# Variants of a minibinder against a phage gp6-like head-tail connector protein

Target, the phage gp6-like head-tail connector protein from Actinomycetes: MADTDIVALAEAKKQLNIAADDTSQDDELQLYIEAVTEVVEQVVGPVAPRTVTEVHDGRTGPLVLRRPPVLSVTSVTEAGIVLTDGWSTAGGLLYRLGGRWAGGQGGVTVIYQAGRASTAAAIKLAAKELVMVNYRPQLGGDYSPFDTDSPDEGVPGEVRLGFFVPNRVRDLLAPHDQYAGIG

Starting minibinder, 93 residues: SDDDIEDYEDALNVLKGQEDIFIDDGVPEEMIEVVEKMQDVMRDLIDGKIDKKEGKKKLRKLYKELLKLPYFMLYYVENFYEYMKYIFKVLNK

Folding the sequences together gives this model.
Amino acid sequence: MADTDIVALAEAKKQLNIAADDTSQDDELQLYIEAVTEVVEQVVGPVAPRTVTEVHDGRTGPLVLRRPPVLSVTSVTEAGIVLTDGWSTAGGLLYRLGGRWAGGQGGVTVIYQAGRASTAAAIKLAAKELVMVNYRPQLGGDYSPFDTDSPDEGVPGEVRLGFFVPNRVRDLLAPHDQYAGIG
Amino acid sequence: SDDDIEDYEDALNVLKGQEDIFIDDGVPEEMIEVVEKMQDVMRDLIDGKIDKKEGKKKLRKLYKELLKLPYFMLYYVENFYEYMKYIFKVLNK
């Protein structure tokens, strides 16, 4: 199982009703799991933590980190000086405390962990459903509640990176907060 | 004042950063168009063409337009909310 996989192979086999000791499809199913991880991450950003390095121009206020969600910041270097403090984050914004970023073009380097500390249940469910919908034709016979004549005939959805993404999966990945309090 | 202008420039830079993410991700053009209009509101504030009250009103209307877009609501609203909080903190000073 790759470190970035959202769905363990055993979980996918259970969803597809493949016996745990039936290893005949493990290699192919693992490829689908990896591809589904990429589809999900295109939607919600990095799910498993990964190291990102970005260079930003100084002489400005907050910097917009490009790979949200931001789990943690590993280091900040401002005009060649590693800062042990004096910065903070809110979502994907990186603040210089007490002022503005110094330096000029390319004057701020940020190393951070992009991703989530844990996979939300809705994201995990969405990934499992993506595996089900896109892999089930390999198994034959009646299969899963998404097993229709065609995904686009019986289930509304869209295609991403060659994968069918049902609207239910999209809805599971969406945030529920409407931001009504922006004042 | 010059202090207000610098703050407005910082808010504009945040909106430019979001537009860069949208372009890199290949989002629907209408999302990019709304963020560009938000940038224009910040430019009008910088140029003194409108005051903070009118700027906030226009930004709220544009944010409501983004909230109507299913693609934005599905994939971007959490992070963009933090940008809006920052921008309104600037405008509420």
């Amino acid at each position: 199982m790759a470190d970035t996989d959202i769905v363990a192979l055993a979980e996918a086999k259970k969803q597809l009703n493949i016996a745990a000791d039936d290893t005949s499809q493990d290699d192919e199913l693992q490829l689908y799991i990896e591809a589904v991880t990429e589809v999900v991450e295109q939607v919600v950003g990095p799910v498993a933590p990964r190291t990102v390095t970005e260079v930003h121009d100084g002489r400005t206020g907050p910097l917009v980190l490009r790979r949200p969600p931001v789990l943690s910041v590993t280091s900040v270097t401002e005009a060649g000086i590693v800062l042990t403090d004096g910065w903070s984050t809110a979502g994907g914004l990186l603040y210089r405390l007490g002022g503005r970023w110094a330096g000029g073009q390319g004057g701020v380097t940020v190393i951070y962990q992009a991703g989530r500390a844990s996979t939300a249940a809705a994201i995990k469910l969405a990934a499992k459903e993506l595996v089900m919908v896109n892999y089930r034709p390999q198994l034959g016979g009646d299969y899963s509640p998404f097993d229709t004549d065609s995904p686009d005939e019986g289930v509304p959805g869209e295609v991403r990176l060659g994968f069918f993404v049902p609207n239910r999966v999209r809805d599971l990945l969406a945030p529920h907060d409407q931001y009504a309090g922006i004042g | 004042s010059d202090d207000d202008i610098e703050d407005y420039e910082d808010a504009l830079n945040v909106l430019k950063g979001q537009e860069d993410i949208f372009i890199d991700d290949g989002v629907p053009e209408e999302m990019i168009e709304v963020v560009e209009k938000m940038q224009d509101v910040m430019r009008d504030l910088i140029d003194g063409k409108i005051d903070k009250k009118e700027g906030k009103k226009k930004l709220r209307k544009l944010y409501k337009e983004l909230l109507k877009l299913p693609y934005f609501m599905l994939y971007y609203v959490e992070n963009f909310y933090e940008y809006m909080k920052y921008i309104f903190k600037v405008l509420n000073k």

The site comprised the target's loops at R59–P69, the region around A90–Y95, the helix end near V43 and the C-terminal stretch from R170 to G183. Binder helix 1 ran past target G61 and V64, pairing acidic side chains with target R66 and R100. Binder helix 4 lay against target V43, P68, L93, Y179 and I182.

All structures and binding outcomes described here were predicted computationally, and none was measured. Each step made replacements in the best binder so far, called the template, and was compared with it.

## Helix 4 and its neighbours

In step 1, E82H with Y83V improved predicted binding relative to the starting template. Binder E82 had only grazed target A90, G91 and L93, whereas H82 settled against A90 and G91. The smaller V83 gave up most of the tyrosine's contact with target L93, and binder N79 gained a hydrogen bond to the backbone of target G92. A flat ring may suit this patch of small, uncharged residues better than a carboxylate, although neither replacement was tested alone. Both were carried forward.

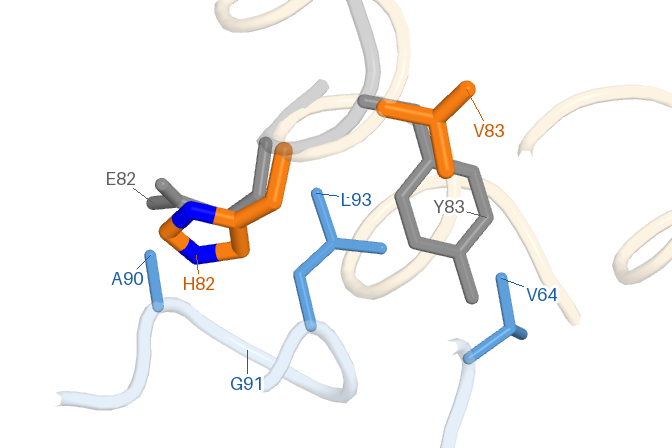
E82H and Y83V, with old side chains in gray, new ones in orange, and target V64, A90, G91 and L93 in blue. The close-ups each come from a single predicted structure, whose polar contacts are dashed; the text goes by what most predictions agree on, which may be fewer bonds.

Step 2, E78Y with F88V, was a large predicted setback. Binder E78 had rested on target Y179, and binder F88 on target I182 and G183. The variant could not be placed reliably on the target. Valine may have been too short to cover the target's C-terminus, or tyrosine too bulky beside Y179.

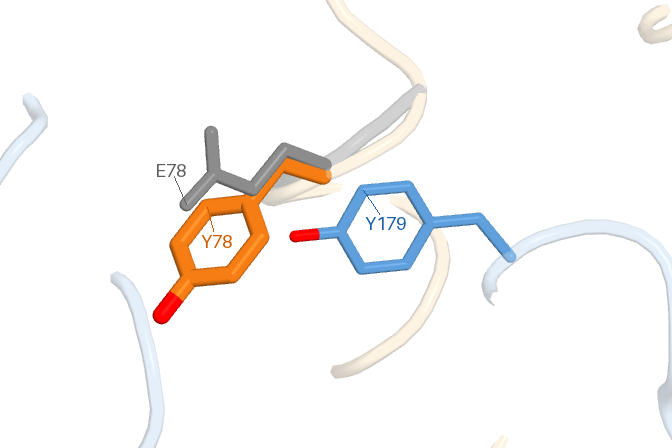
E78Y beside target Y179, overlaid on the template's pose.

In step 3, L74W with V77W made the modelled binder hold the target far less tightly. Binder L74 had contacted target R170 and A174, while binder V77 had met target P175 and Y179. No dependable arrangement emerged for the variant, plausibly because tryptophans a helical turn apart overfilled the space.

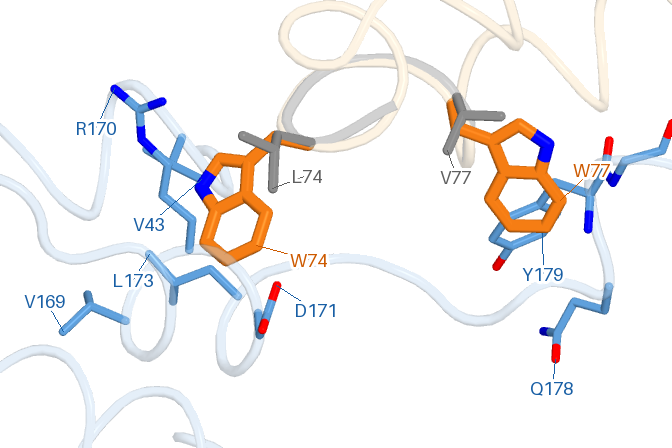
L74W and V77W overlaid on the template's pose, among target residues including V43, R170, L173 and Y179.

In step 4, M73R with E78D was expected to leave binding as it was. Binder loop position 73 only brushed target P175 with either side chain. The shorter D78 lost steady contact with target Y179, suggesting that this contact was dispensable here. The template was retained.

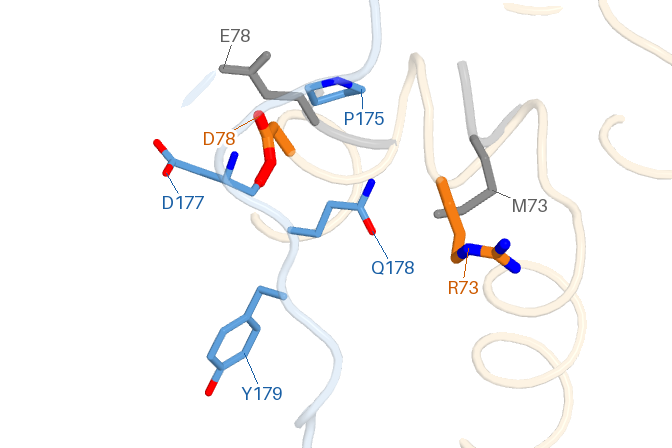
M73R and E78D near target P175, D177, Q178 and Y179.

After L74F with E78I in step 5, computed binding moved sharply downward. The template had set L74 against target R170 and A174 and E78 against target Y179, but the variant's placement was uncertain. A rigid ring may have fitted poorly at binder position 74, and isoleucine removed the charge that aspartate had preserved at 78.

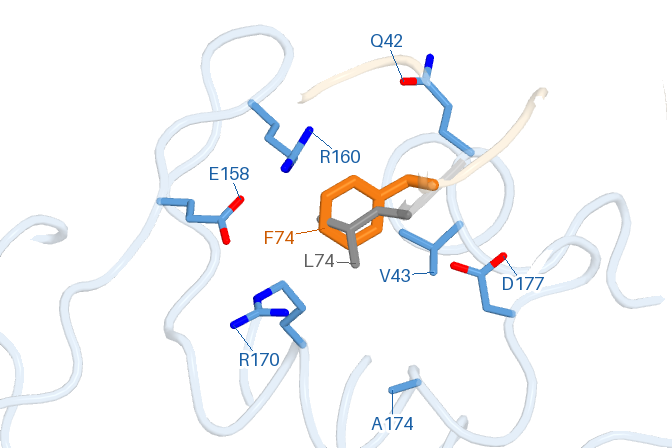
L74F amid target residues including V43, R160, R170 and A174.

In step 6, D10L with L74G greatly weakened predicted binding, leaving no trustworthy pose. Binder D10, on helix 1, had formed a hydrogen bond to the backbone of target G61 and a salt bridge with target R100; a leucine side chain can make neither. Glycine removed the side chain that met target R170 and A174 and may also have loosened helix 4.

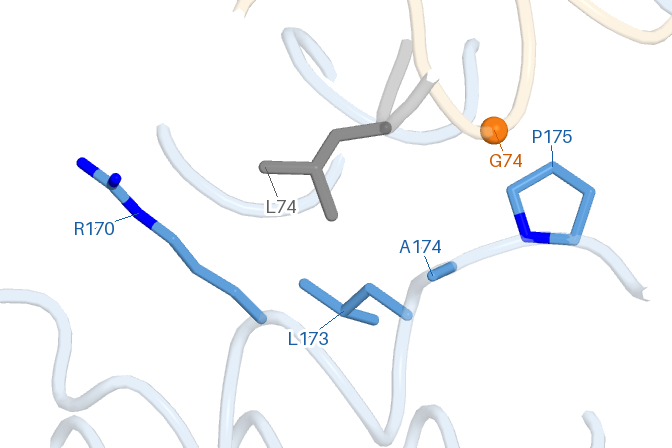
L74G overlaid on the template's pose, with target R170, L173, A174 and P175.

Step 7, E78D with H82N, amounted to a predicted setback. The binder shifted, its D78 again lacked a steady partner, and its N82 met target A90 but no longer G91. Because E78D had been tolerated in step 4, loss of the histidine ring was the likelier cause, though it was not isolated.

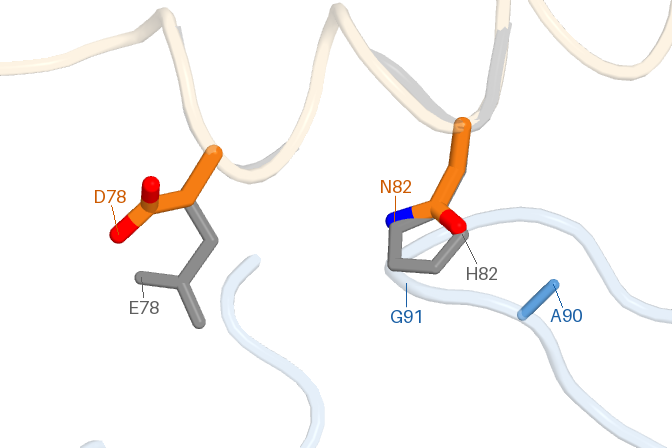
H82N and E78D with target A90 and G91, the template overlaid on the variant's pose.

## Helices 3 and 1

In step 8, Y63I with M84L left the modelled binder holding about as tightly as before. Binder Y63 had hydrogen-bonded to the backbone of target Y179 and leaned on target I182, which I63 scarcely reached. Binder L84 kept methionine's contact with I182. The pose shifted and binder D20 gained packing against target R66, perhaps offsetting the loss. Neither replacement was kept.

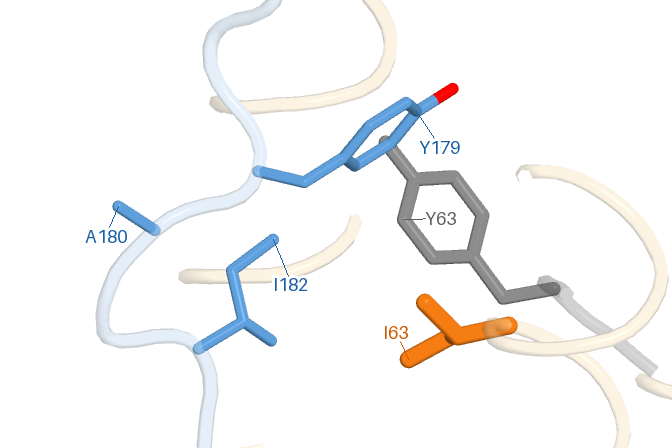
Y63I beside target Y179, A180 and I182.

In step 9, E6K with R60A was expected to weaken binding. Binder E6 had formed a salt bridge with target R100, whereas K6 hardly touched it, consistent with repulsion between positive charges. Binder A60 lost the arginine's glancing contact with target I182 and G183, and the pose moved. Either replacement could have contributed.

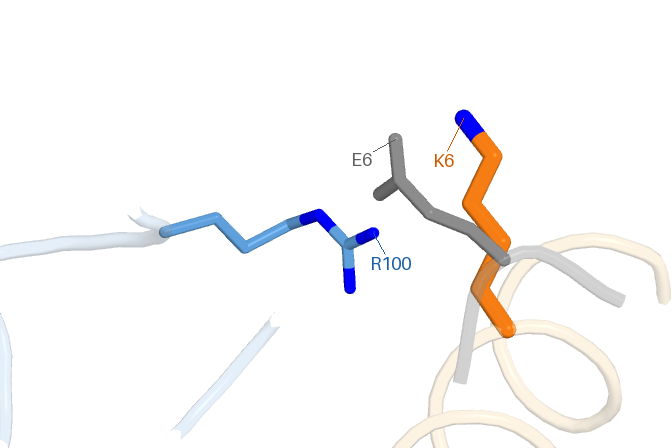
E6K beside target R100.

## The target-facing sides of helices 4 and 1

With L74Q and V83Y in step 10, computed binding fell steeply. Binder Y83 regained contact with target L93, but Q74 only skimmed target A174, P175 and D177, where leucine had rested on R170 and A174. In the shifted pose, binder Y71 reached target Q178 and binder Y75 reached target D177, while binder N79 left target P68. A polar amide may have been a poor substitute for leucine, although the return of tyrosine could also have mattered.

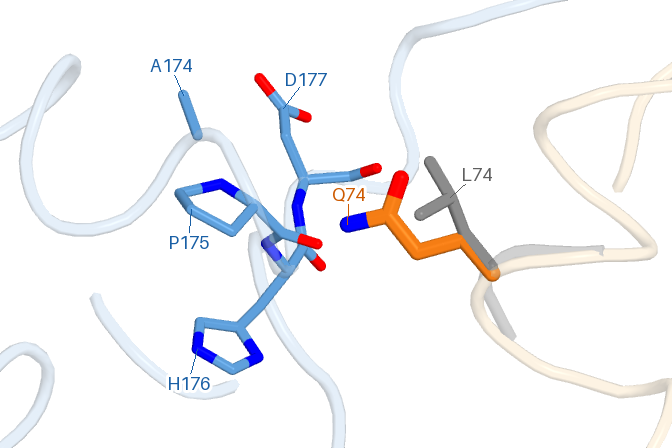
L74Q with target A174, P175, H176 and D177, the template overlaid on the variant's pose.

In step 11, I21E with V77L left predicted binding much weaker than the template's. Binder I21 had lain against target R66, and binder V77 against target P175 and Y179. Glutamate might have paired with the arginine, but no reliable complex was obtained. Lost nonpolar contact at binder position 21, or leucine's different branching at 77, could have been responsible.

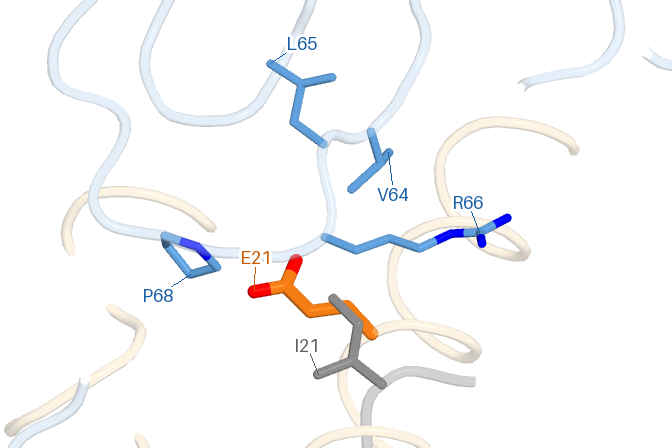
I21E near target V64, L65, R66 and P68.

Step 12, G17D with V77I, was a large predicted improvement. Binder G17 had made only faint contact with target V64; D17 rested against it and formed a salt bridge with target R59. Binder I77 kept contact with target Y179 and exchanged P175 for H176. Elsewhere, binder D10 gained a hydrogen bond to target T60 and binder D25 a salt bridge with target R67, while target R100 lost its packing with E6 and its salt bridge with D10.

Aspartate plausibly complemented the arginine-rich loop, and isoleucine added bulk while keeping valine's branching near the backbone. Their contributions were not separated, and both entered the template.

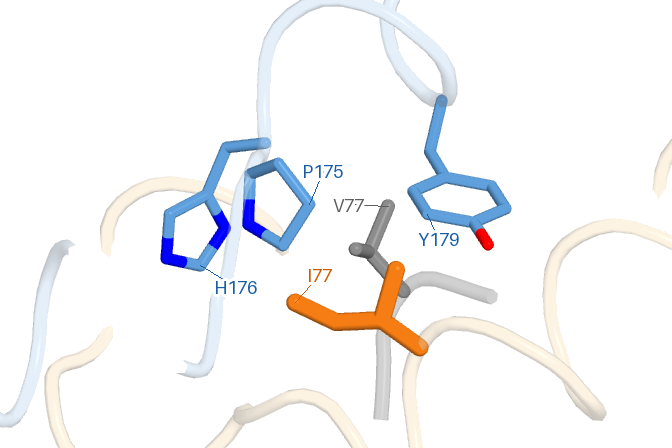
V77I beside target P175, H176 and Y179.

In step 13, Y75E with F88Y made the modelled binder grip far less tightly, with no credible placement. Binder Y75 had shared a backbone hydrogen bond with target V43 and covered target V44, G45 and P68, an uncharged surface probably ill suited to glutamate. Tyrosine at binder position 88 added a hydroxyl to the ring that had met target I182 and G183.

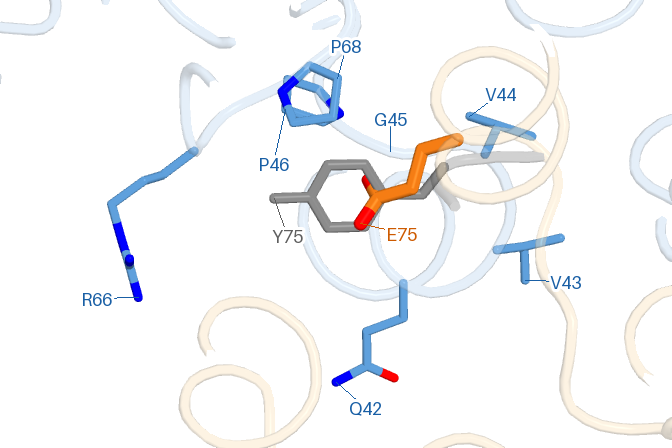
Y75E among target residues including V43, V44, G45 and P68.

In step 14, L74Y with Y86A was expected to weaken binding severely, and the pose was again unresolved. In this template, binder L74 shared a backbone hydrogen bond with target V43 and sat against target V44 and Y179, where tyrosine may not have fitted. Alanine removed the ring that had spanned target P62, L93 and Y95.

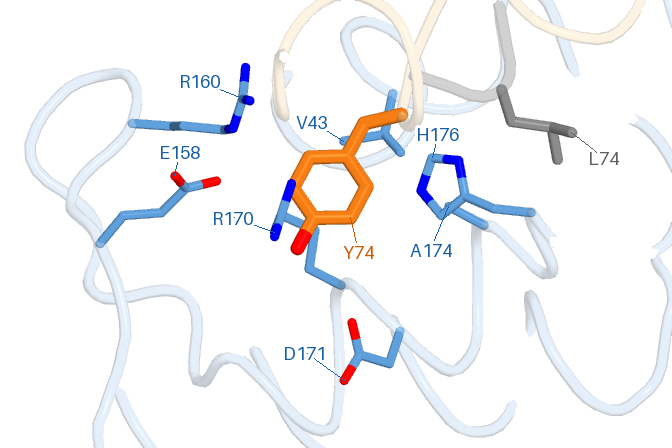
L74Y overlaid on the template's pose, near target residues including V43, R160, R170 and H176.

## Helix 3, the adjoining loop and helix 1

After L67A with F72D in step 15, computed binding moved neither clearly up nor down. Binder A67 lost leucine's contact with target A180. Binder F72 had only brushed target H176, whereas D72 formed a salt bridge with target R160 but approached the like-charged E158. Among other changes, binder D25 lost its salt bridge with target R67. Gains and losses may have cancelled, and the template stood.

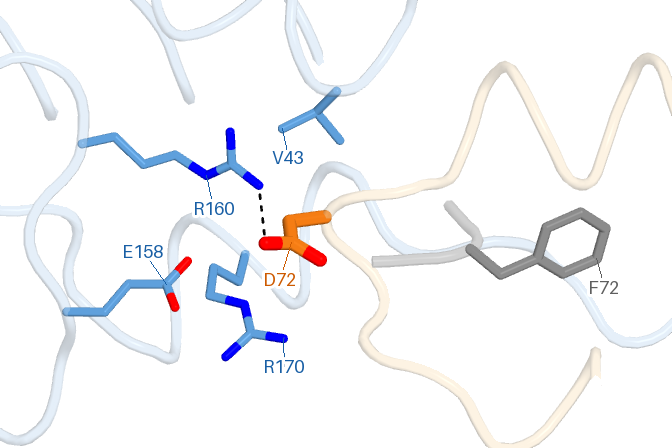
F72D with target V43, E158, R160 and R170, the template overlaid on the variant's pose.

In step 16, I21H with R60L greatly weakened predicted binding. Binder H21 kept isoleucine's contact with target R66 and added V64, while binder L60 lost the arginine's light touch on target I182 and G183. Binder D25, L67 and M73 also lost their respective contacts with target R67, A180 and V43. The contacts at the replaced positions did not explain so large a drop.

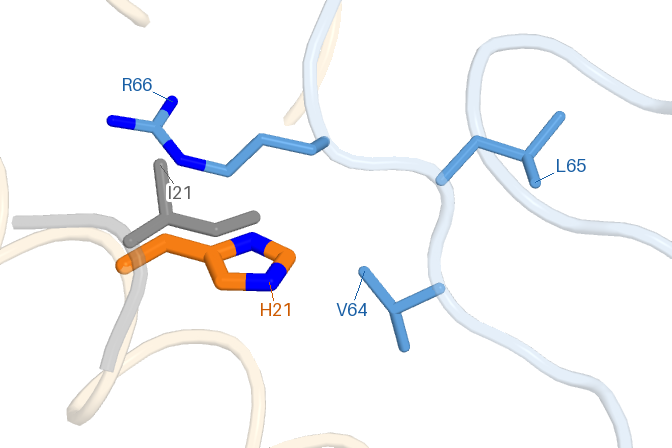
I21H beside target V64, L65 and R66.

## The interface as a whole

The best design came from step 12. It carried G17D, V77I, E82H and Y83V, had a confidently modelled interface, and was predicted to bind far better than the start.

Final sequence: SDDDIEDYEDALNVLKDQEDIFIDDGVPEEMIEVVEKMQDVMRDLIDGKIDKKEGKKKLRKLYKELLKLPYFMLYYIENFYHVMKYIFKVLNK

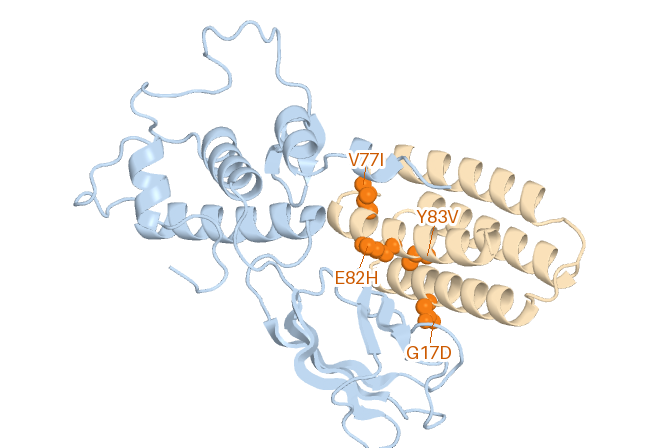
The final complex, with the target in pale blue, the binder in pale orange and side chains that differ from the start as orange spheres.

Because replacements came in pairs, preferences at single positions remain inferences. On binder helix 4, the predictions favored closely fitted side chains: leucine at 74 against target V44 and Y179, isoleucine at 77 against target H176 and Y179, and histidine at 82 over target A90 and G91, accompanied by valine at 83. They also favored keeping the binder's aromatic Y75, Y86 and F88 against the target patches around P68, L93 and I182, respectively.

On binder helix 1, the favored design offered acidic side chains: D10 to target T60 and G61, and D17, D24 and D25 to target R59, R66 and R67. Nonpolar binder V14 and I21 lay between them.

The predictions disfavored variants with aromatic residues, glutamine or glycine at binder position 74, leucine or tryptophan at 77, or tyrosine or isoleucine at 78. They also disfavored those that reversed the charge at binder position 6 or replaced binder I21 or R60.